The target is a hemerythrin-like domain-containing protein from Nitrosomonadales bacteria. The binding site lies mostly on helices, where acidic side chains sit beside a hydrophobic patch.

Target sequence: MESGMEQWTWNKSMSVGNAFLDADHRKLLGMIEEVESAMRAQDAATFSRTLKTFENAVRIHFRNEELIALTIGHPFEQHKEEHQYVLNELQQMEAELIDMHGRWSESASTHYFIFLSSWASEHIREDDMLMKLELQSRPYDFKPDNLASP

Starting minibinder, 63 residues: MLSKEEKEEKKKKRREWRRRRFRFILFLLKKILKFAGNGDKESEYRRYKKGFIIVLKEYLASA

Predicted starting complex, target first:
């Protein structure tokens, strides 16, 4: 039995030390839960809508990460490549699963459940450790210019 | 039936699909090896193993 509620609940150990990135992460976890719920329910219309909303929020979050990383001097080139990979996977996830009209194969759903789970966990936790050291020397509500709201 | 352009596009999509599945299989193998014997990560390890078997089986059948 999978436990989706515990997996997608933000807690203080996930804090990167920045209020705006923490808010993004909290929103993204909730959106992943909605996408997974639609996939499990085989609800194609809700899936398409929630996945598109999630993709848009991911794009905004990535832009915010890049702006903050640039401002604090955190190296970002590898993150840019990882960001493009994630966005490509989301686009492929939509394209592949639309053709199945809510009757998703075990392999396809397994791929995308694991992709969402591992990306969210590693992104939040791994990026937390790398950026948190630099962010700790700044106010929690540090906000560079041009930071976008979701 | 499918036009020549539709057949080529379908073939290209299948090649791209196979590349993505192969990369994902390698990702799963890396996770399996990383978490082997790690009791704190047992549920994640089991998920990666199950996913690896499911996706690899489909990938090999699609050769």
């Amino acid at each position: 039995m999978e436990s989706g509620m515990e997996q997608w609940t933000w807690n203080k150990s996930m804090s990167v030390g920045n209020a705006f990135l923490d808010a993004d992460h909290r929103k993204l976890l909730g959106m992943i839960e909605e996408v997974e719920s639609a996939m499990r329910a085989q609800d194609a219309a809700t899936f398409s809508r929630t996945l598109k909303t999630f993709e848009n929020a991911v794009r905004i979050h990535f832009r915010n990460e890049e702006l903050i990383a640039l401002t604090i001097g955190h190296p970002f080139e590898q993150h840019k490549e990882e960001h493009q990979y994630v966005l490509n996977e989301l686009q492929q996830m939509e394209a592949e699963l639309i053709d199945m009209h809510g009757r998703w194969s075990e392999s396809a759903s397994t791929h995308y459940f694991i992709f969402l789970s591992s990306w969210a966990s590693e992104h939040i936790r791994e990026d937390d450790m790398l950026m948190k050291l630099e962010l700790q020397s700044r106010p929690y509500d540090f906000k560079p210019d041009n930071l976008a709201s979701p | 039936m499918l036009s020549k352009e539709e057949k080529e596009e379908k073939k290209k999509k299948r090649r791209e699909w196979r590349r993505r599945r192969f990369r994902f299989i390698l990702f799963l193998l890396k996770k399996i090896l990383k978490f082997a014997g790690n009791g704190d990560k047992e549920s994640e390890y089991r998920r990666y193993k199950k996913g690896f078997i499911i996706v690899l089986k489909e990938y090999l059948a699609s050769a």

At the start, the binder's first helix set Trp17 and Arg21 against target Glu96, Arg20 against target Gln92, and Phe24 and Leu28 against target Ile114. Its second helix also reached target Ile114, along with Glu106, Ser107 and Ser117.

All structures and changes in binding here were computed, not measured. Each trial made one or more swaps in the parent, meaning the best binder so far.

## Trial 1: Position 27

Bearing Phe27Leu, the binder was predicted to bind more strongly. On the first helix, Phe27 had only grazed target Ile114, Ser118 and Glu122, and the smaller leucine just brushed target Tyr85. Binder Lys34 gained a salt bridge to target Glu126, so the benefit may have been indirect. This variant became the parent.

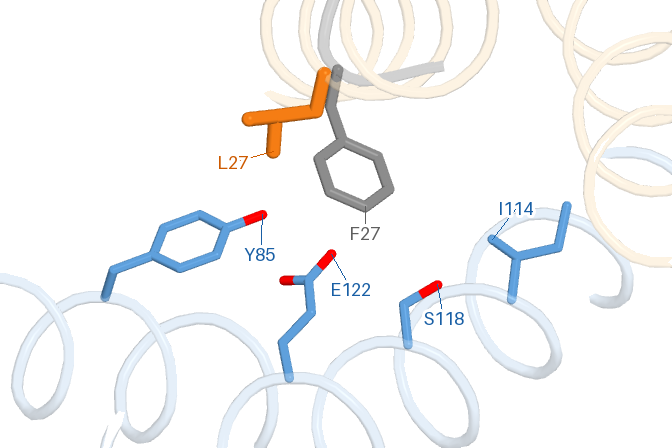
Phe27Leu, with the old side chain in gray, the new one in orange, and target Tyr85, Ile114, Ser118 and Glu122 in blue. The close-ups each come from a single predicted structure, whose polar contacts are dashed; the description keeps to bonds found in a majority of the models.

## Trial 2: Along the first helix

Phe24Leu + Leu28His + Lys34Arg was compared with the parent, and its predicted binding was far worse. Binder Phe24 and Leu28 had covered target Ile114, while Lys34 paired with target Glu126. No reliable complex emerged, but less bulk and more polarity over the hydrophobic patch could explain the loss.

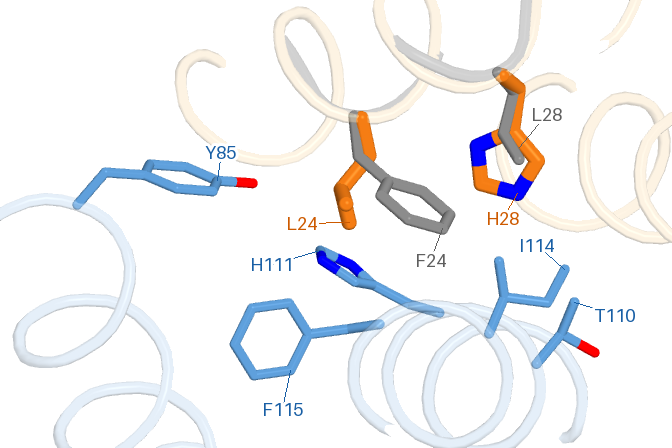
Phe24Leu and Leu28His, overlaid on the parent's pose, near target His111, Ile114 and Phe115.

## Trial 3: Four charged residues

Lys13Asp + Arg20Gln + Arg47Ser + Glu58Ser was expected to bind far worse. Binder Arg20 had formed salt bridges with target Glu89 and Glu96, which neutral glutamine cannot do, and binder Glu58 had hydrogen-bonded to target Ser107. The variant's placement was uncertain, and no single swap could be blamed.

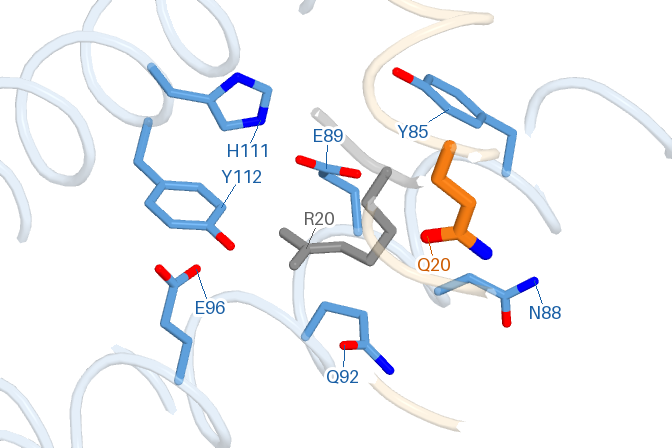
Arg20Gln near target Glu89, Gln92, Glu96 and Tyr112.

## Trial 4: Positions 13, 28, 31 and 47

The binder bearing Lys13Glu + Leu28Met + Lys31Tyr + Arg47Leu fell far short of the parent in the prediction, with no dependable pose. Binder Leu28 had rested on target Ile114, and Lys31 had paired with target Glu122. Removing three positive charges and adding a negative one may have suited this acidic surface poorly.

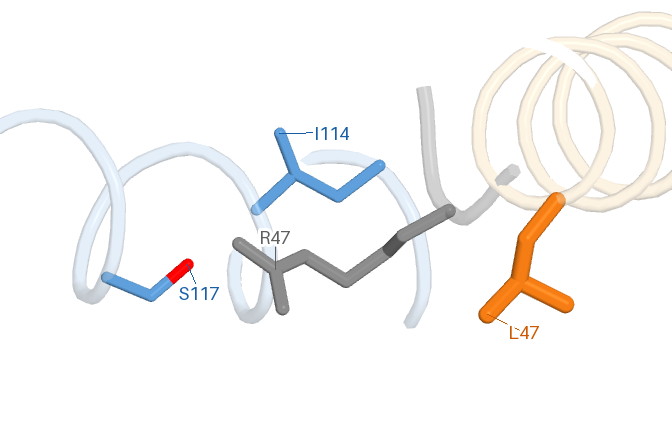
Arg47Leu, overlaid on the parent's pose, near target Ile114 and Ser117.

## Trial 5: Position 47

With Arg47Phe, the binder was predicted to bind less strongly. The arginine, on the second helix, had skimmed target Ile114 and Ser117, whereas the ring packed against target Met1, Phe113 and Ile114. Binder Arg20 gained packing on target Glu89 but lost its hydrogen bond to target Tyr112, and binder Leu28 came off target Ile114. Those losses may have outweighed the new packing.

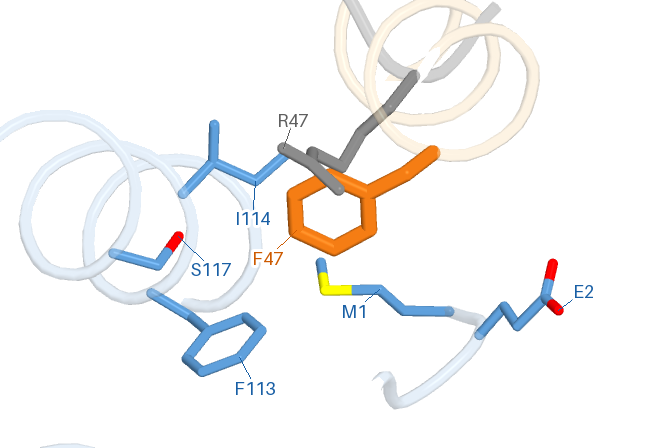
Arg47Phe near target Met1, Phe113, Ile114 and Ser117.

## Trial 6: Positions 20, 23, 24 and 58

Set against the parent, Arg20Gly + Arg23Ala + Phe24Tyr + Glu58Leu had far worse computed binding. It could not be placed with confidence. The swaps removed binder side chains that had engaged target Glu89, Glu96, Tyr85 and Ser107, and glycine may also have loosened the first helix.

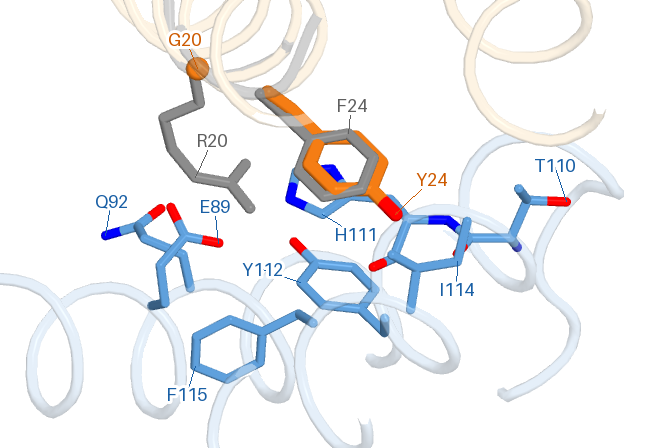
Phe24Tyr and Arg20Gly, overlaid on the parent's pose, near target Glu89, Gln92, His111 and Ile114.

## Trial 7: Position 44

The Glu44Met variant bound far worse, according to the prediction, and had no trustworthy pose. Glu44, on the binder's second helix, had made no lasting contact with the target, so the contacts do not explain this result.

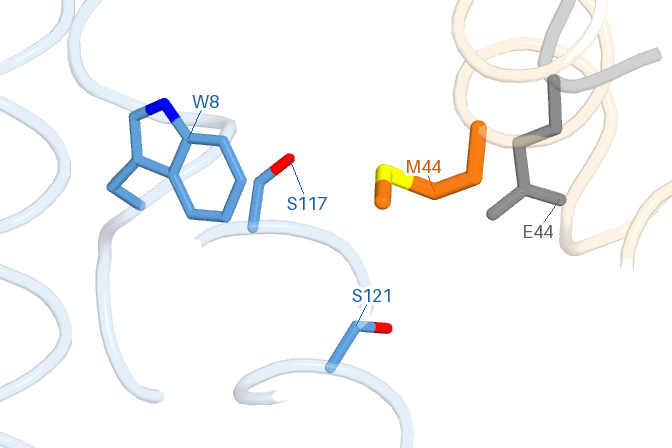
Glu44Met near target Trp8, Ser117 and Ser121.

## Trial 8: Three conservative swaps

The binder carrying Arg20Lys + Arg23Lys + Ile54Val was predicted to underperform the parent by a wide margin. Binder Arg20 had linked several target residues, Arg23 had leaned on target Tyr85, and Ile54 on target Glu106 and Ser107. The new arrangement was unresolved. Charge was preserved, so arginine's flat, hydrogen-bonding tip or isoleucine's extra bulk may have mattered.

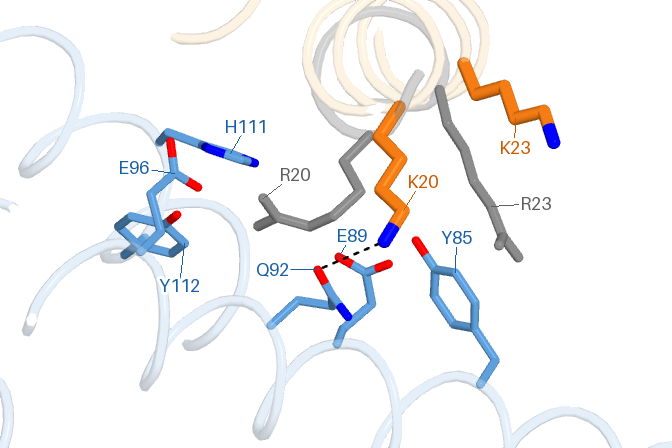
Arg20Lys and Arg23Lys near target Tyr85, Glu89, Gln92 and Glu96.

## Trial 9: Position 20

Bearing Arg20Thr, the binder was predicted to bind far less strongly, with no convincing complex. This swap isolated the binder arginine that had bridged target Glu89 and Glu96, packed against Gln92 and hydrogen-bonded to Tyr112. Short, neutral threonine probably could not maintain that network, and it is also less suited to a helix.

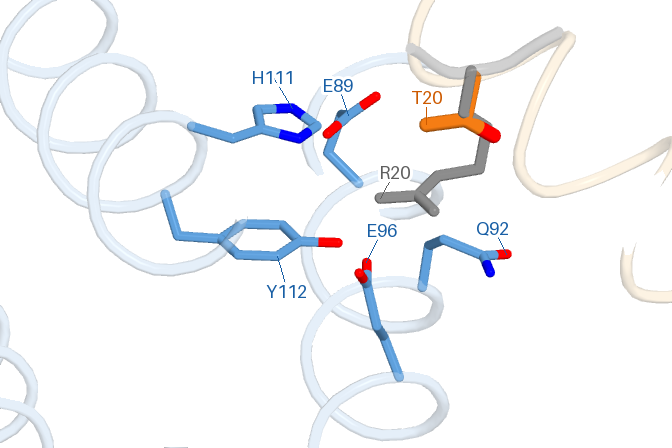
Arg20Thr near target Glu89, Gln92, Glu96 and Tyr112.

## Trial 10: Positions 17, 23 and 24

Trp17His + Arg23Tyr + Phe24His was weighed against the parent, and its modelled binding was far worse. Binder Trp17 had hydrogen-bonded to target Glu96, Arg23 had touched target Tyr85, and Phe24 had lain across target His111 and Ile114. With no reliable pose to inspect, the more polar ring at position 24 was only one possible cause.

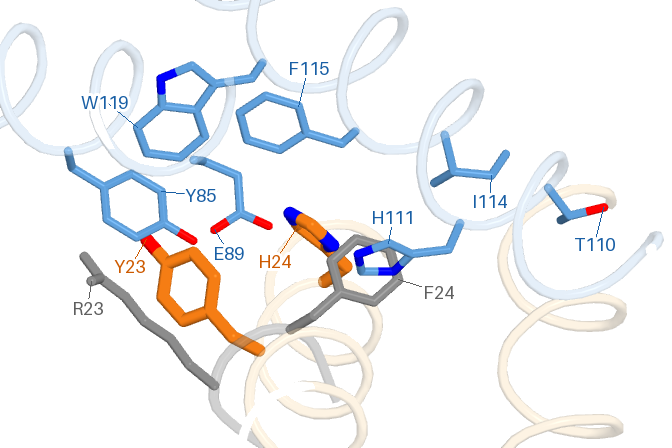
Phe24His and Arg23Tyr near target Tyr85, His111, Ile114 and Phe115.

## Trial 11: Positions 20, 21, 27 and 58

Arg20Asp + Arg21Glu + Leu27Gln + Glu58Arg was expected to bind far worse, and its position on the target was unclear. Binder Arg20 and Arg21 had both formed salt bridges with target Glu96. Acids in their place would probably repel it, though the other swaps may have contributed.

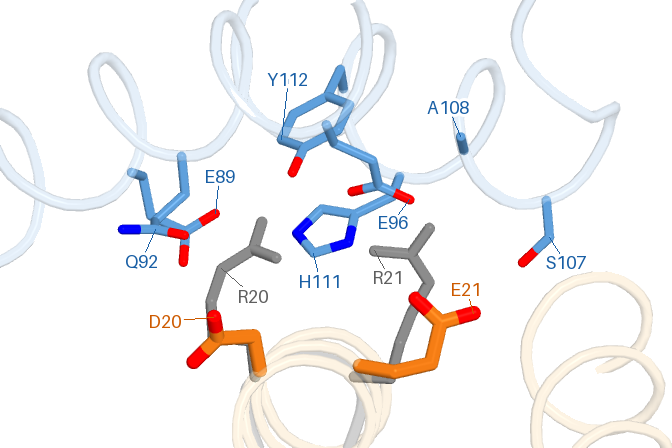
Arg20Asp and Arg21Glu, overlaid on the parent's pose, near target Glu89, Glu96 and His111.

## Trial 12: Positions 13, 17 and 47

The binder bearing Lys13Arg + Trp17Tyr + Arg47Phe far outperformed the parent in the prediction and replaced it. Binder Arg13 reached target Asp99, whereas lysine had lacked a steady partner. Tyr17 traded tryptophan's hydrogen bond for packing on target Glu96 and Met100 and a hydrogen bond to Ser105. Phe47 settled against target Trp8, Phe113, Ile114 and Ser117. Binder Arg21 also gained contacts, while Arg20 and Arg23 lost some.

Arg47Phe alone had fared worse, so any benefit from that ring apparently depended on the accompanying swaps.

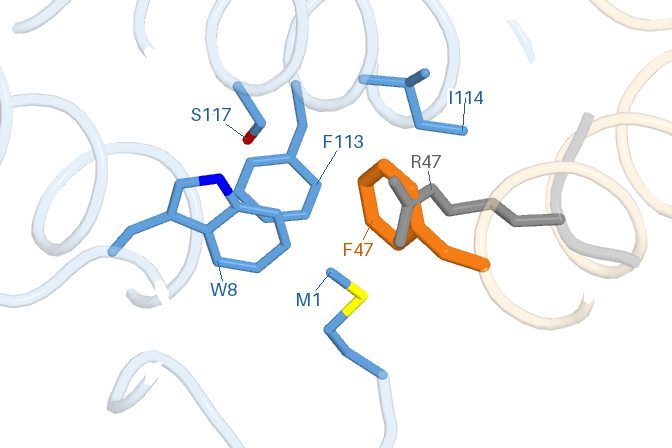
Arg47Phe near target Trp8, Phe113, Ile114 and Ser117.

## Trial 13: Positions 9, 17, 27 and 35

With Glu9Lys + Tyr17Phe + Leu27Phe + Phe35Tyr, the binder was predicted to bind more strongly and became the parent. Lacking the hydroxyl, binder Phe17 gave up the bond to target Ser105 and lay against target Ala95, Glu96 and Asp99. Binder Arg13 and Arg14 gained salt bridges to target Asp99, while Arg20 lost its bridge to target Glu96.

The restored Phe27 only brushed target Ser118, and binder positions 9 and 35 made no steady contact before or after. The new charge pairs may explain the gain, but no swap was isolated.

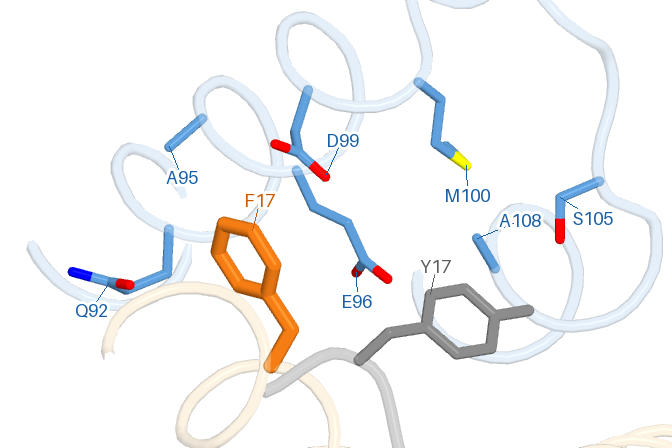
Tyr17Phe near target Ala95, Glu96, Asp99, Met100 and Ser105.

## Trial 14: Positions 17, 27, 44 and 55

Compared with this parent, Phe17His + Phe27Thr + Glu44Thr + Val55Tyr had far worse predicted binding and no clear pose. Histidine may have packed less well than binder Phe17 over target Ala95, Glu96 and Asp99. Tyrosine may also have been too large where binder Val55 had met target Thr110.

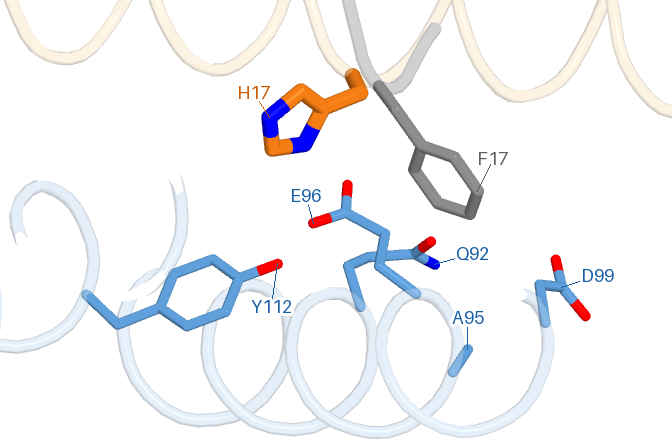
Phe17His near target Ala95, Glu96 and Asp99.

## Trial 15: Positions 14, 21, 27 and 48

Arg14Tyr + Arg21Tyr + Phe27Thr + Tyr48Val was expected to bind far worse, and its placement was unreliable. The new tyrosines could not reproduce the arginines' salt bridges to target Asp99 and Glu96, nor could valine keep binder Tyr48's hydrogen bond to target Ser118. Any of these losses could have contributed.

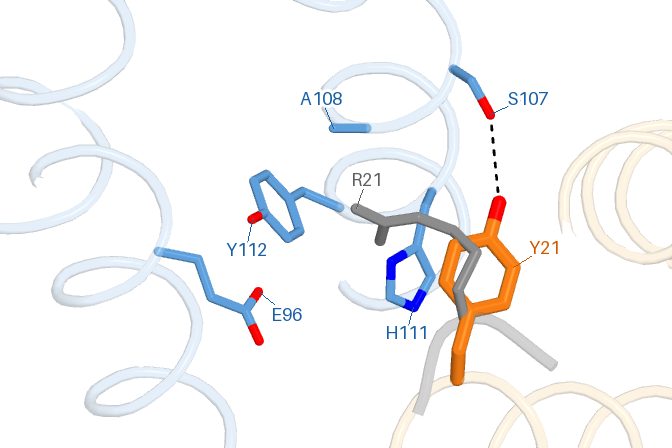
Arg21Tyr near target Glu96, Ala108 and His111.

## Trial 16: Position 48

The binder bearing Tyr48His greatly underperformed the parent in computed binding. Histidine kept the hydrogen bond to target Ser118 but packed there instead of on target Ile114. The binder shifted: its Phe17 and Arg20 gained contacts, but Arg13 and Arg14 lost their salt bridges to target Asp99. The larger tyrosine ring may have helped hold both helices in position.

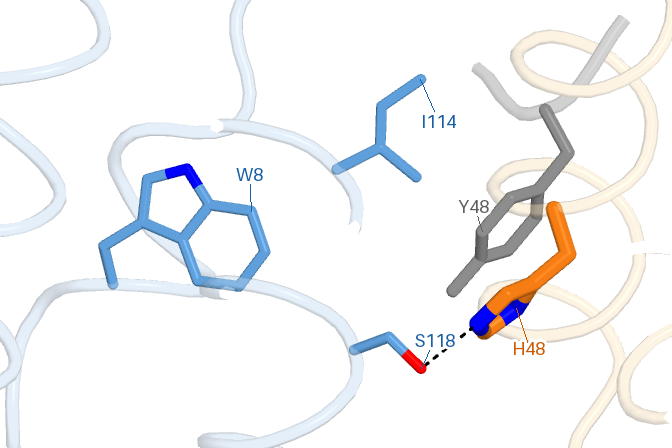
Tyr48His near target Trp8, Ile114 and Ser118.

## What the target wants

The best design came from trial 13, with predicted binding far better than the start and a confidently modelled interface. Its net swaps were Glu9Lys + Lys13Arg + Trp17Phe + Phe35Tyr + Arg47Phe.

Final sequence: MLSKEEKEKKKKRRREFRRRRFRFILFLLKKILKYAGNGDKESEYRFYKKGFIIVLKEYLASA

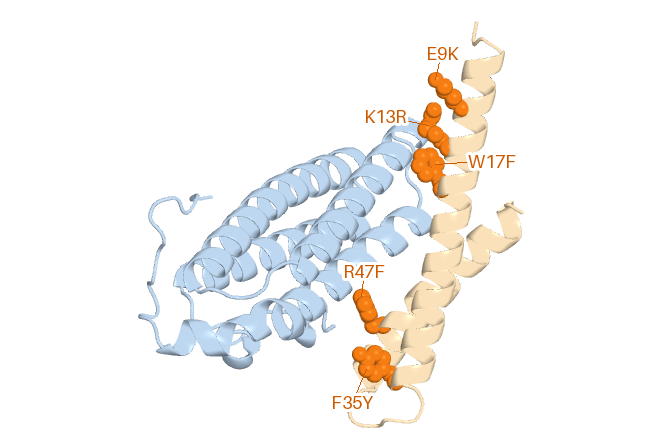
The final complex, with the target in pale blue, the binder in pale orange, and side chains that differ from the start as orange spheres.

The predictions favored arginines along the binder's first helix, facing the target's acids: Arg13 and Arg14 at Asp99, Arg20 at Glu89, and Arg21 at Glu96. Among them, binder Phe17 offered a flat surface to target Ala95, Glu96 and Asp99.

They also favored hydrophobic cover around target Ile114, supplied by binder Phe24, Leu28, Phe47 and Tyr48, with the tyrosine also bonding to target Ser118. Phe47 extended this packing to target Met5, Trp8 and Phe113, although it was favored only in combination. Farther along, binder Ile54 and Val55 gave aliphatic packing at target Thr110, and Glu58 rested on target Ser107.

The clearest swaps to avoid, each tested alone, were Arg20Thr, Tyr48His and the unexplained Glu44Met. Combinations that stripped positive charge from the interface or made its hydrophobic core more polar were also strongly disfavored.